The target is a DUF1007 family protein from Alphaproteobacteria.

Target sequence: MMRFLVALLLLAGPLSAHPHSKVEQQAMLSIGLDQAVLNIRIVPSYDEGSVIFAHIDLDGDGKVSATEATQLGEEVLAATELIIDETTATFDNRLVTVPDFQFVAAGEGVIEVQANTRFRKLDNAKHVIGLSVRYEGLSHNWFIQPFFFVNLSEAFPKQSIERSENGSTMTIKLSDK

Starting minibinder: EFVLRFPEKDESSVLRFLSSFAKQIARVNPSSDLEFRIKLEGGKFRTYVDGDLVYEMDFDEFLKQWIKFRER

Here is the predicted structure of the unmutated complex.
Amino acid sequence: MMRFLVALLLLAGPLSAHPHSKVEQQAMLSIGLDQAVLNIRIVPSYDEGSVIFAHIDLDGDGKVSATEATQLGEEVLAATELIIDETTATFDNRLVTVPDFQFVAAGEGVIEVQANTRFRKLDNAKHVIGLSVRYEGLSHNWFIQPFFFVNLSEAFPKQSIERSENGSTMTIKLSDK
Amino acid sequence: EFVLRFPEKDESSVLRFLSSFAKQIARVNPSSDLEFRIKLEGGKFRTYVDGDLVYEMDFDEFLKQWIKFRER
Repeated sequence: MMRFLVALLLLAGPLSAHPHSKVEQQAMLSIGLDQAVLNIRIVPSYDEGSVIFAHIDLDGDGKVSATEATQLGEEVLAATELIIDETTATFDNRLVTVPDFQFVAAGEGVIEVQANTRFRKLDNAKHVIGLSVRYEGLSHNWFIQPFFFVNLSEAFPKQSIERSENGSTMTIKLSDK
Repeated sequence: EFVLRFPEKDESSVLRFLSSFAKQIARVNPSSDLEFRIKLEGGKFRTYVDGDLVYEMDFDEFLKQWIKFRER
């Protein structure tokens, strides 16, 4: 048992050192007083396009079907959580776009996952907004960037943004001072 | 307006990221008449839709975090 585990770790180490760091996983969170819009982008590198495509092309036919694209989007969104003042938001209007194999394999295609949510308008109190994106099927590293609707930035001129070390979690603290 | 100072490779990737934000705005505001203008003003990245300021973020902090991400 121990001998088998050591062999697996040795085999995995060198193969994962470079390809994982080249996949760019990005999330944009546009936050207003009563809505949020999420756009997740997966940007393959030249060296990793074929590996990423093989991960998505579940039936091995060399094309990403609408079903496979939908499955990827559902997996990514299932690993994504938006919490507003301890209430988990529900994502609506979900859309996944996967470019053709030749673009993904060449590192030129962008896989996009889009969703939005509506919530009760934030009052003039302190608020905490947390976004986590824990999809690790392709890479462990994330970049999350908030964009603020002007109605939010006017109501809460002070925004504190904290990110986890690998970027998979972001916390926004809002105050009226 | 401000001119960004990046290595050519990093400038392209930042512009592609920010361009995808502009595409997102168009998707959530479906109108062929919408005019988008993006400006750097006082260290803020600001997006105007039909002359009205709609979105903003701190640009210097964004760039700092972007560079960290690209280096990981």

Every structure and effect described here comes from computational prediction, and none has been confirmed by experiment.

We begin with F21M+Q65A. The binder's F21 rests against the target's M28 and F147, and its Q65 against the target's R163. The variant ranks lower, so the starting sequence remains our working design. Both replacements keep those partners, and A65 adds the target's F143. Smaller side chains may fill the space less well, but the contacts give no clear explanation.

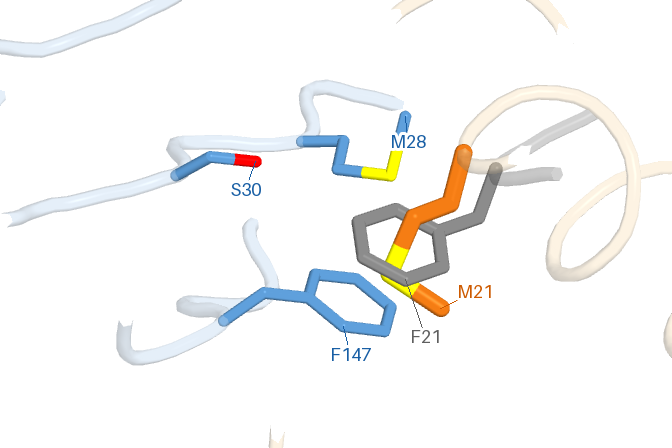
F21M beside the target's M28, S30 and F147, with the old side chain gray, the new one orange and target residues blue. Dashes in these pictures mark polar contacts in a single prediction; the description keeps to bonds found in a majority of the models.

Next is R16W+V28A+E56D. R16 grazes the target's R41, and V28 has no stable partner. E56, on the binder's fourth strand, pairs its backbone with the target's F148 and hydrogen-bonds to its S153. Predicted affinity falls sharply, and the complex cannot be modelled reliably. A shorter aspartate might miss that serine, though any of the three mutations could be responsible.

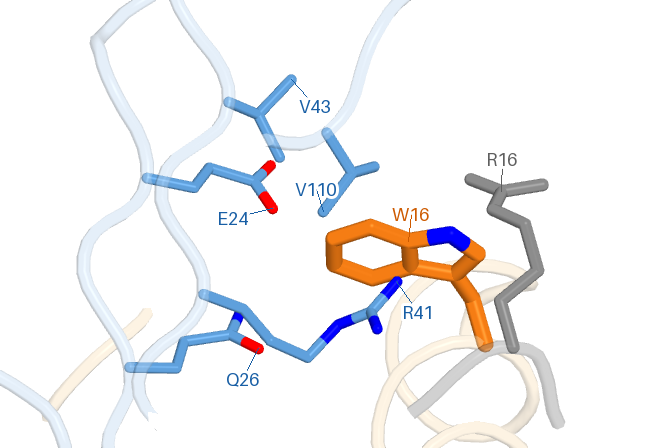
R16W with the target's E24, Q26 and R41.

In L53Q+F69M, the fourth strand's L53 touches the target's V150, while F69, in the second helix, lies against the target's E24, Q26, W142 and F143. The pair is predicted to be severely damaging, leaving no dependable binding mode. Both changes plausibly weaken nonpolar contact, one by adding an amide and the other by removing a ring.

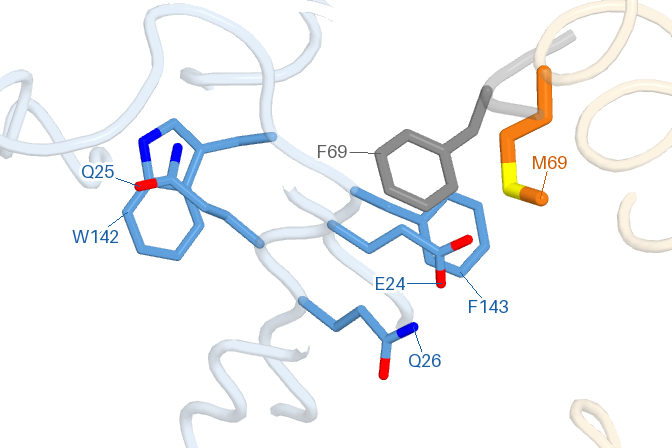
F69M overlaid on the earlier pose, near the target's E24, W142 and F143.

Now consider M57T alone, where the fourth strand's methionine leans on the target's Q145 and F147. This mutation is predicted to be beneficial and enters the working design. Threonine keeps the F147 contact and hydrogen-bonds to the target's Q145 and P146 backbone. It probably suits the site because it favors strands and offers a hydroxyl to nearby polar groups. The binder also shifts, bringing its L18 onto the target's F147.

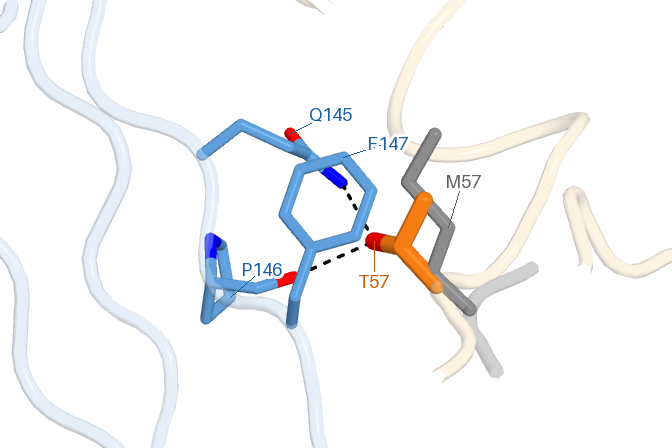
M57T with the target's Q145, P146 and F147.

F17I+V54D+T57A changes that threonine along with two other residues. F17, in the first helix, covers the target's Q26, A27, M28, F143, Q145 and F147. V54 touches the target's F149 and pairs backbones with its V150. We expect a much weaker binder, with no reliable placement. Losing the hydroxyl, shrinking F17 and putting a charge beside a target ring are all possible causes.

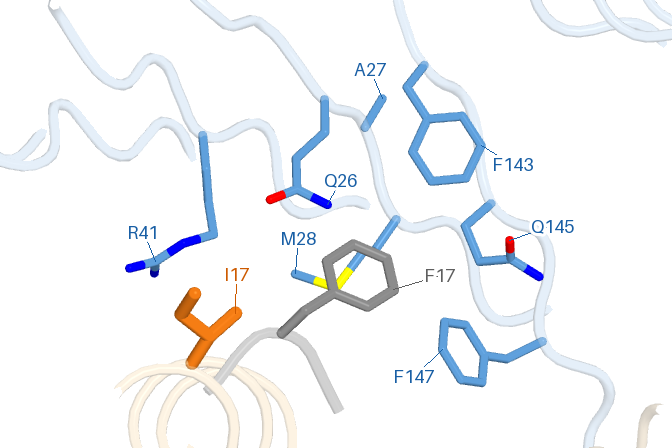
F17I with the target's Q26, M28, F143 and F147.

S20E replaces a first-helix serine that sits against the target's N39. It is predicted to be strongly deleterious, and the binder's position becomes uncertain. Glutamate may be too long here, and its charge may be repelled by the target's nearby E112.

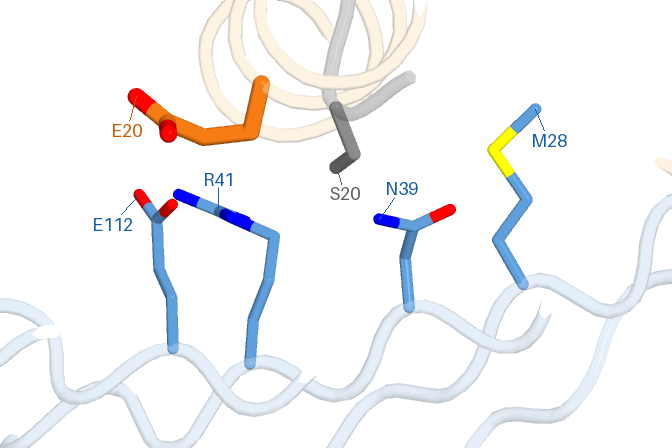
S20E overlaid on the earlier pose, near the target's N39, R41 and E112.

We turn to V28Y+E61D+Q65N. V28 still lacks a stable partner. In the second helix, E61 forms a salt bridge with the target's R163, which Q65 also touches. Predicted affinity rises, and all three mutations are carried forward. D61 keeps the salt bridge, D61 and N65 both hydrogen-bond to the target's Q145, and N65 also bonds to the target's I144 backbone. Y28 only brushes the target's Q114. The shorter polar side chains seem to fit this strand well, although we cannot divide the credit.

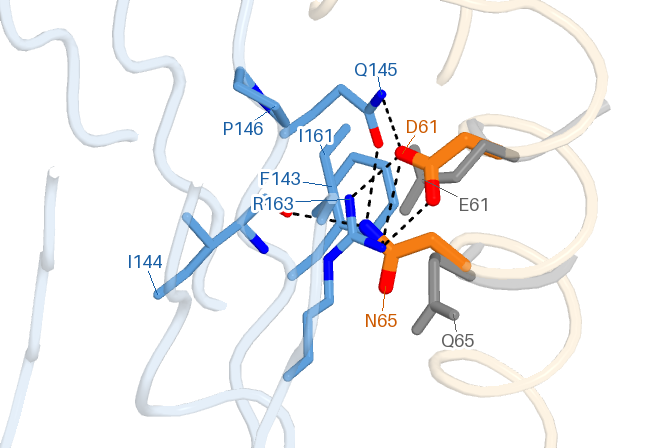
Q65N and E61D, with the old binder overlaid on the new pose, near the target's I144, Q145 and R163.

P30Y+F62Y alters a loop proline with no lasting target contact and a second-helix ring that meets the target's F143 and Q145. This variant ranks lower. Y62 keeps those neighbors and Y30 finds none, but the binder moves, and its F17 loses the target's Q145 and F147. Removing proline might loosen the loop, though the contacts do not identify the cause.

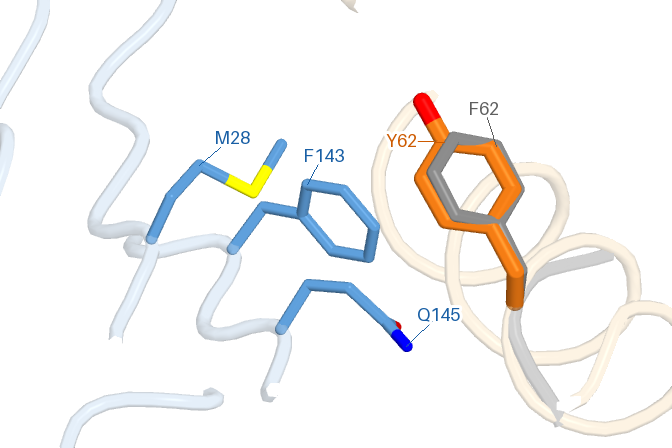
F62Y with the target's M28, F143 and Q145.

In F45V+E56D+F69L, F45 has no consistent partner, E56 still bonds to the target's F148 and S153, and F69 nestles against the target's E24 and N141 through F143. Predicted affinity drops steeply, with no trustworthy complex. Shortening E56 and removing the F69 ring have each accompanied a large loss before, but neither is isolated, and F45V could disturb the binder's own fold.

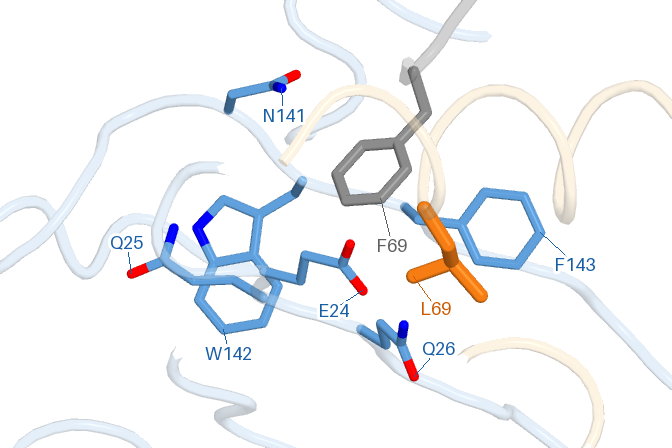
F69L overlaid on the earlier pose, near the target's E24, N141, W142 and F143.

V54K changes only the valine that touches the target's F149 and pairs with its V150. The result is expected to be a weaker binder. The backbone hydrogen bond survives, but the F149 contact disappears, and the binder's F21 leaves that ring too. This suggests that position 54 needs a compact nonpolar side chain as well as strand pairing.

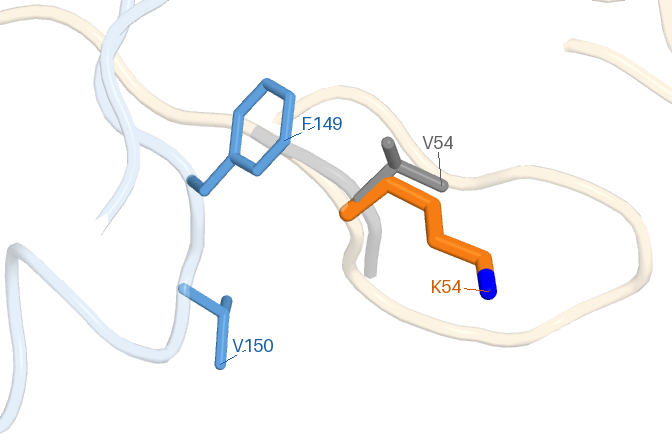
V54K with the target's F149 and V150.

Take L18R+Q24W+D61N. The binder's L18 touches the target's F147, its Q24 hydrogen-bonds to the target's N39 and Q114, and its D61 engages the target's Q145 and R163. The combination is predicted to be highly damaging, and no convincing arrangement emerges. Charge at a nonpolar contact, bulk at a polar one and loss of the salt bridge could each contribute.

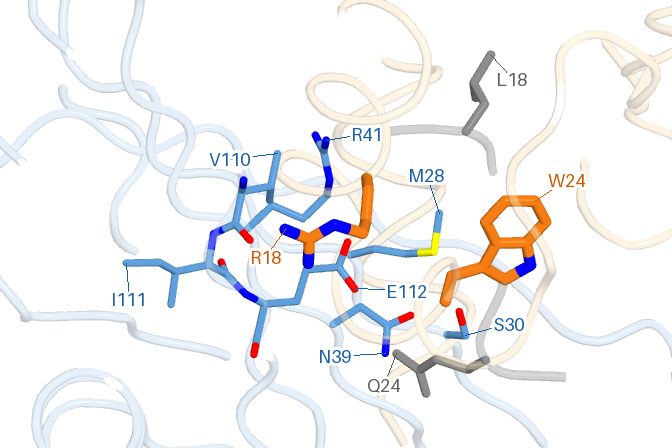
Q24W and L18R overlaid on the earlier pose, near the target's M28, N39, R41 and E112.

With F6Y+S20P+Y55N, F6 is in a loop without a steady partner, S20 skims the target's N39 and R41, and Y55 lies against the target's F147 and F149. The variant ranks far lower and cannot be placed with confidence. Proline may disrupt the first helix, while asparagine would give up an aromatic contact.

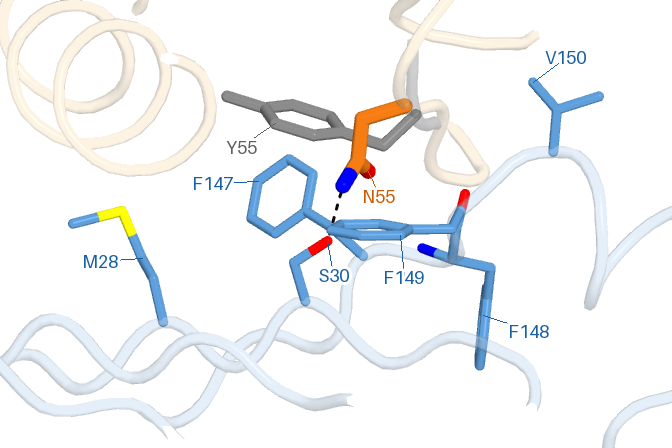
Y55N with the target's M28, F147 and F149.

S13L+D61Y replaces a first-helix serine in light contact with the target's E24, Q26 and R41, plus the aspartate bonded to the target's Q145 and R163. A much weaker binder is expected, its orientation unresolved. Again a large loss accompanies removal of the acid at 61, although crowding by leucine could also explain it.

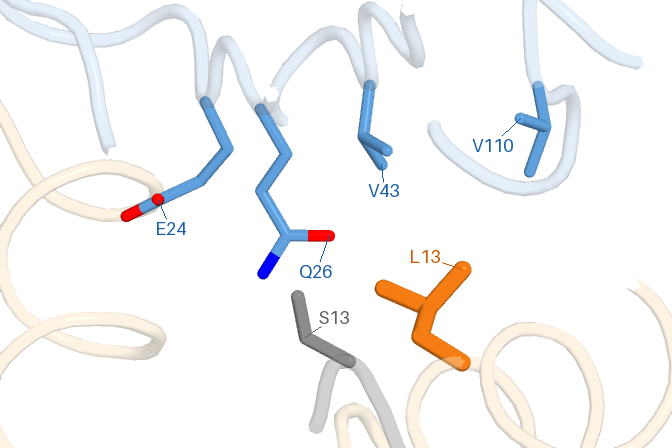
S13L with the target's E24, Q26 and V43.

F17M+Q24S changes the ring spanning the target's Q26 to M28, F143, Q145 and F147, and the glutamine bonded to the target's N39 and Q114. The pair is predicted to be advantageous and joins the working design. M17 keeps the target's Q26, M28 and F143, and S24 preserves the hydrogen bonds. As the binder shifts, its S20 gains hydrogen bonds to the target's N39 and E112, and its F21 regains the target's M28. Together, the slimmer side chains may let the helix settle more snugly.

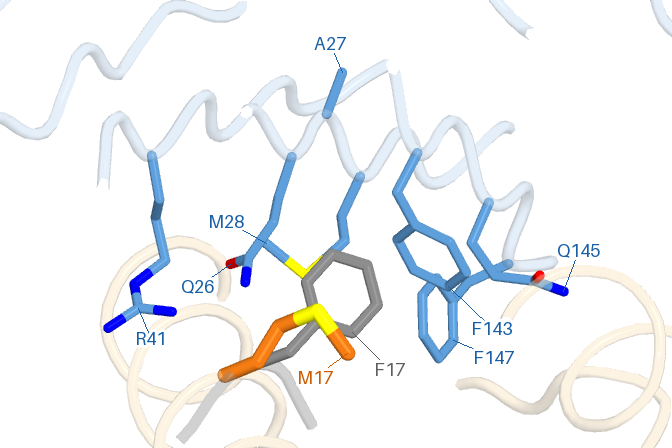
F17M with the target's Q26, M28 and F143.

In S20E+F45Y, the serine now bonds to the target's N39 and E112 and touches its R41, while F45 remains without a partner. Predicted affinity falls. Y45 finds no lasting contact, and E20 loses the serine's bonds and sits near the like charge of the target's E112, with the binder displaced. Repulsion is a likely reason, consistent with the earlier result for S20E alone.

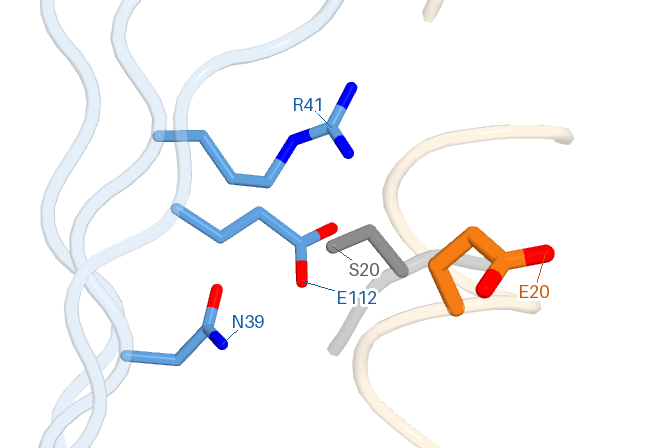
S20E with the target's N39, R41 and E112.

F62Y now comes by itself, at a ring touching the target's F143, Q145 and F147. It is predicted to be neutral, and the working design keeps phenylalanine. Tyrosine retains the same partners, so its hydroxyl apparently adds little. That casts suspicion on P30Y in the earlier pair, although the surrounding sequence has since changed.

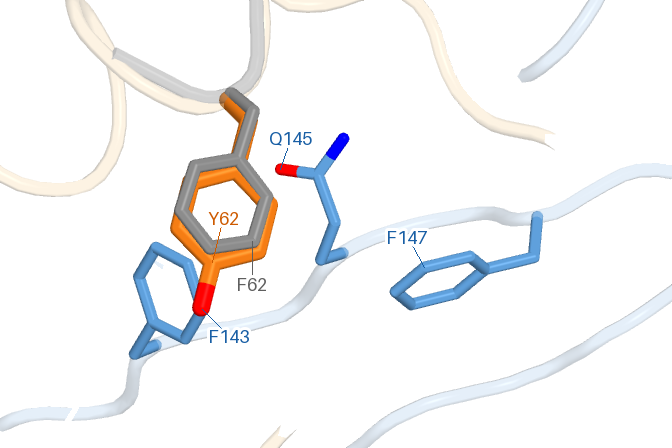
F62Y with the target's F143, Q145 and F147.

F21Q+P30Y changes that loop proline along with F21, which now lies against the target's M28, L29, S30, N39 and F147. The variant is predicted to be severely deleterious, with no credible docked structure. Glutamine probably serves this partly nonpolar patch poorly, but the proline replacement may share the blame.

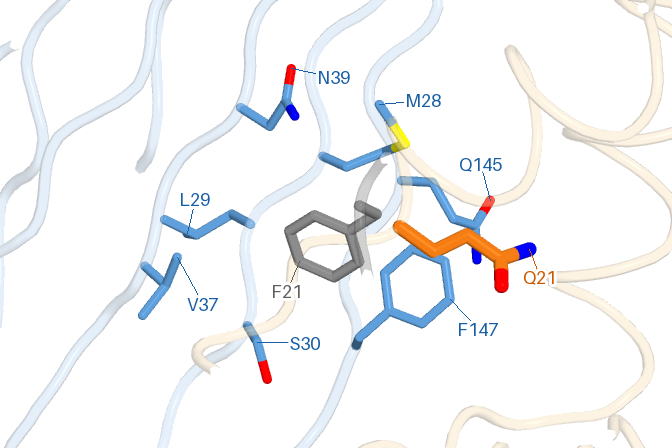
F21Q overlaid on the earlier pose, near the target's M28, S30, N39 and F147.

The best design overall carries F17M+Q24S+V28Y+M57T+E61D+Q65N. It ranks far higher than the start, and its interface is predicted with confidence.

Final sequence: EFVLRFPEKDESSVLRMLSSFAKSIARYNPSSDLEFRIKLEGGKFRTYVDGDLVYETDFDDFLKNWIKFRER

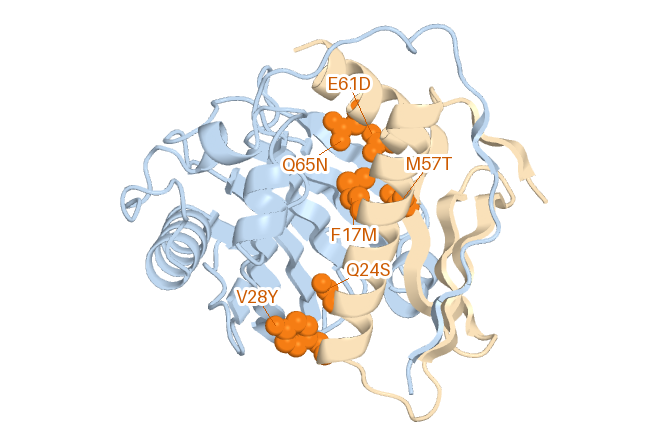
The final complex, with the target pale blue, the binder pale orange and side chains that differ from the start as orange spheres.

So what does this target want? The predictions favor a binder strand paired with the target's F148 and V150, with E56 reaching the target's S153. Nonpolar binder residues L53, V54 and Y55 cover the target's F147, F149 and V150. Around the target's Q145, short polar side chains are favored: T57, N65 and D61, whose charge complements the target's R163.

In the first helix, the predictions favor small hydrogen-bonding residues at 20 and 24, facing the target's N39, E112 and Q114. The binder's M17, L18 and F21 supply nonpolar contact around the target's M28 and F147, and its Y28 ends up against the target's V37 and Q114 through N116. In the second helix, F62 and F69 place rings against the target's F143, with tyrosine tolerated at 62.

The clearest things to avoid are glutamate at 20 and lysine at 54. Losing the rings at 21, 55 or 69, the acid at 61 or the proline at 30, or shortening E56, also looks unfavorable, though those predictions come only from combined mutations.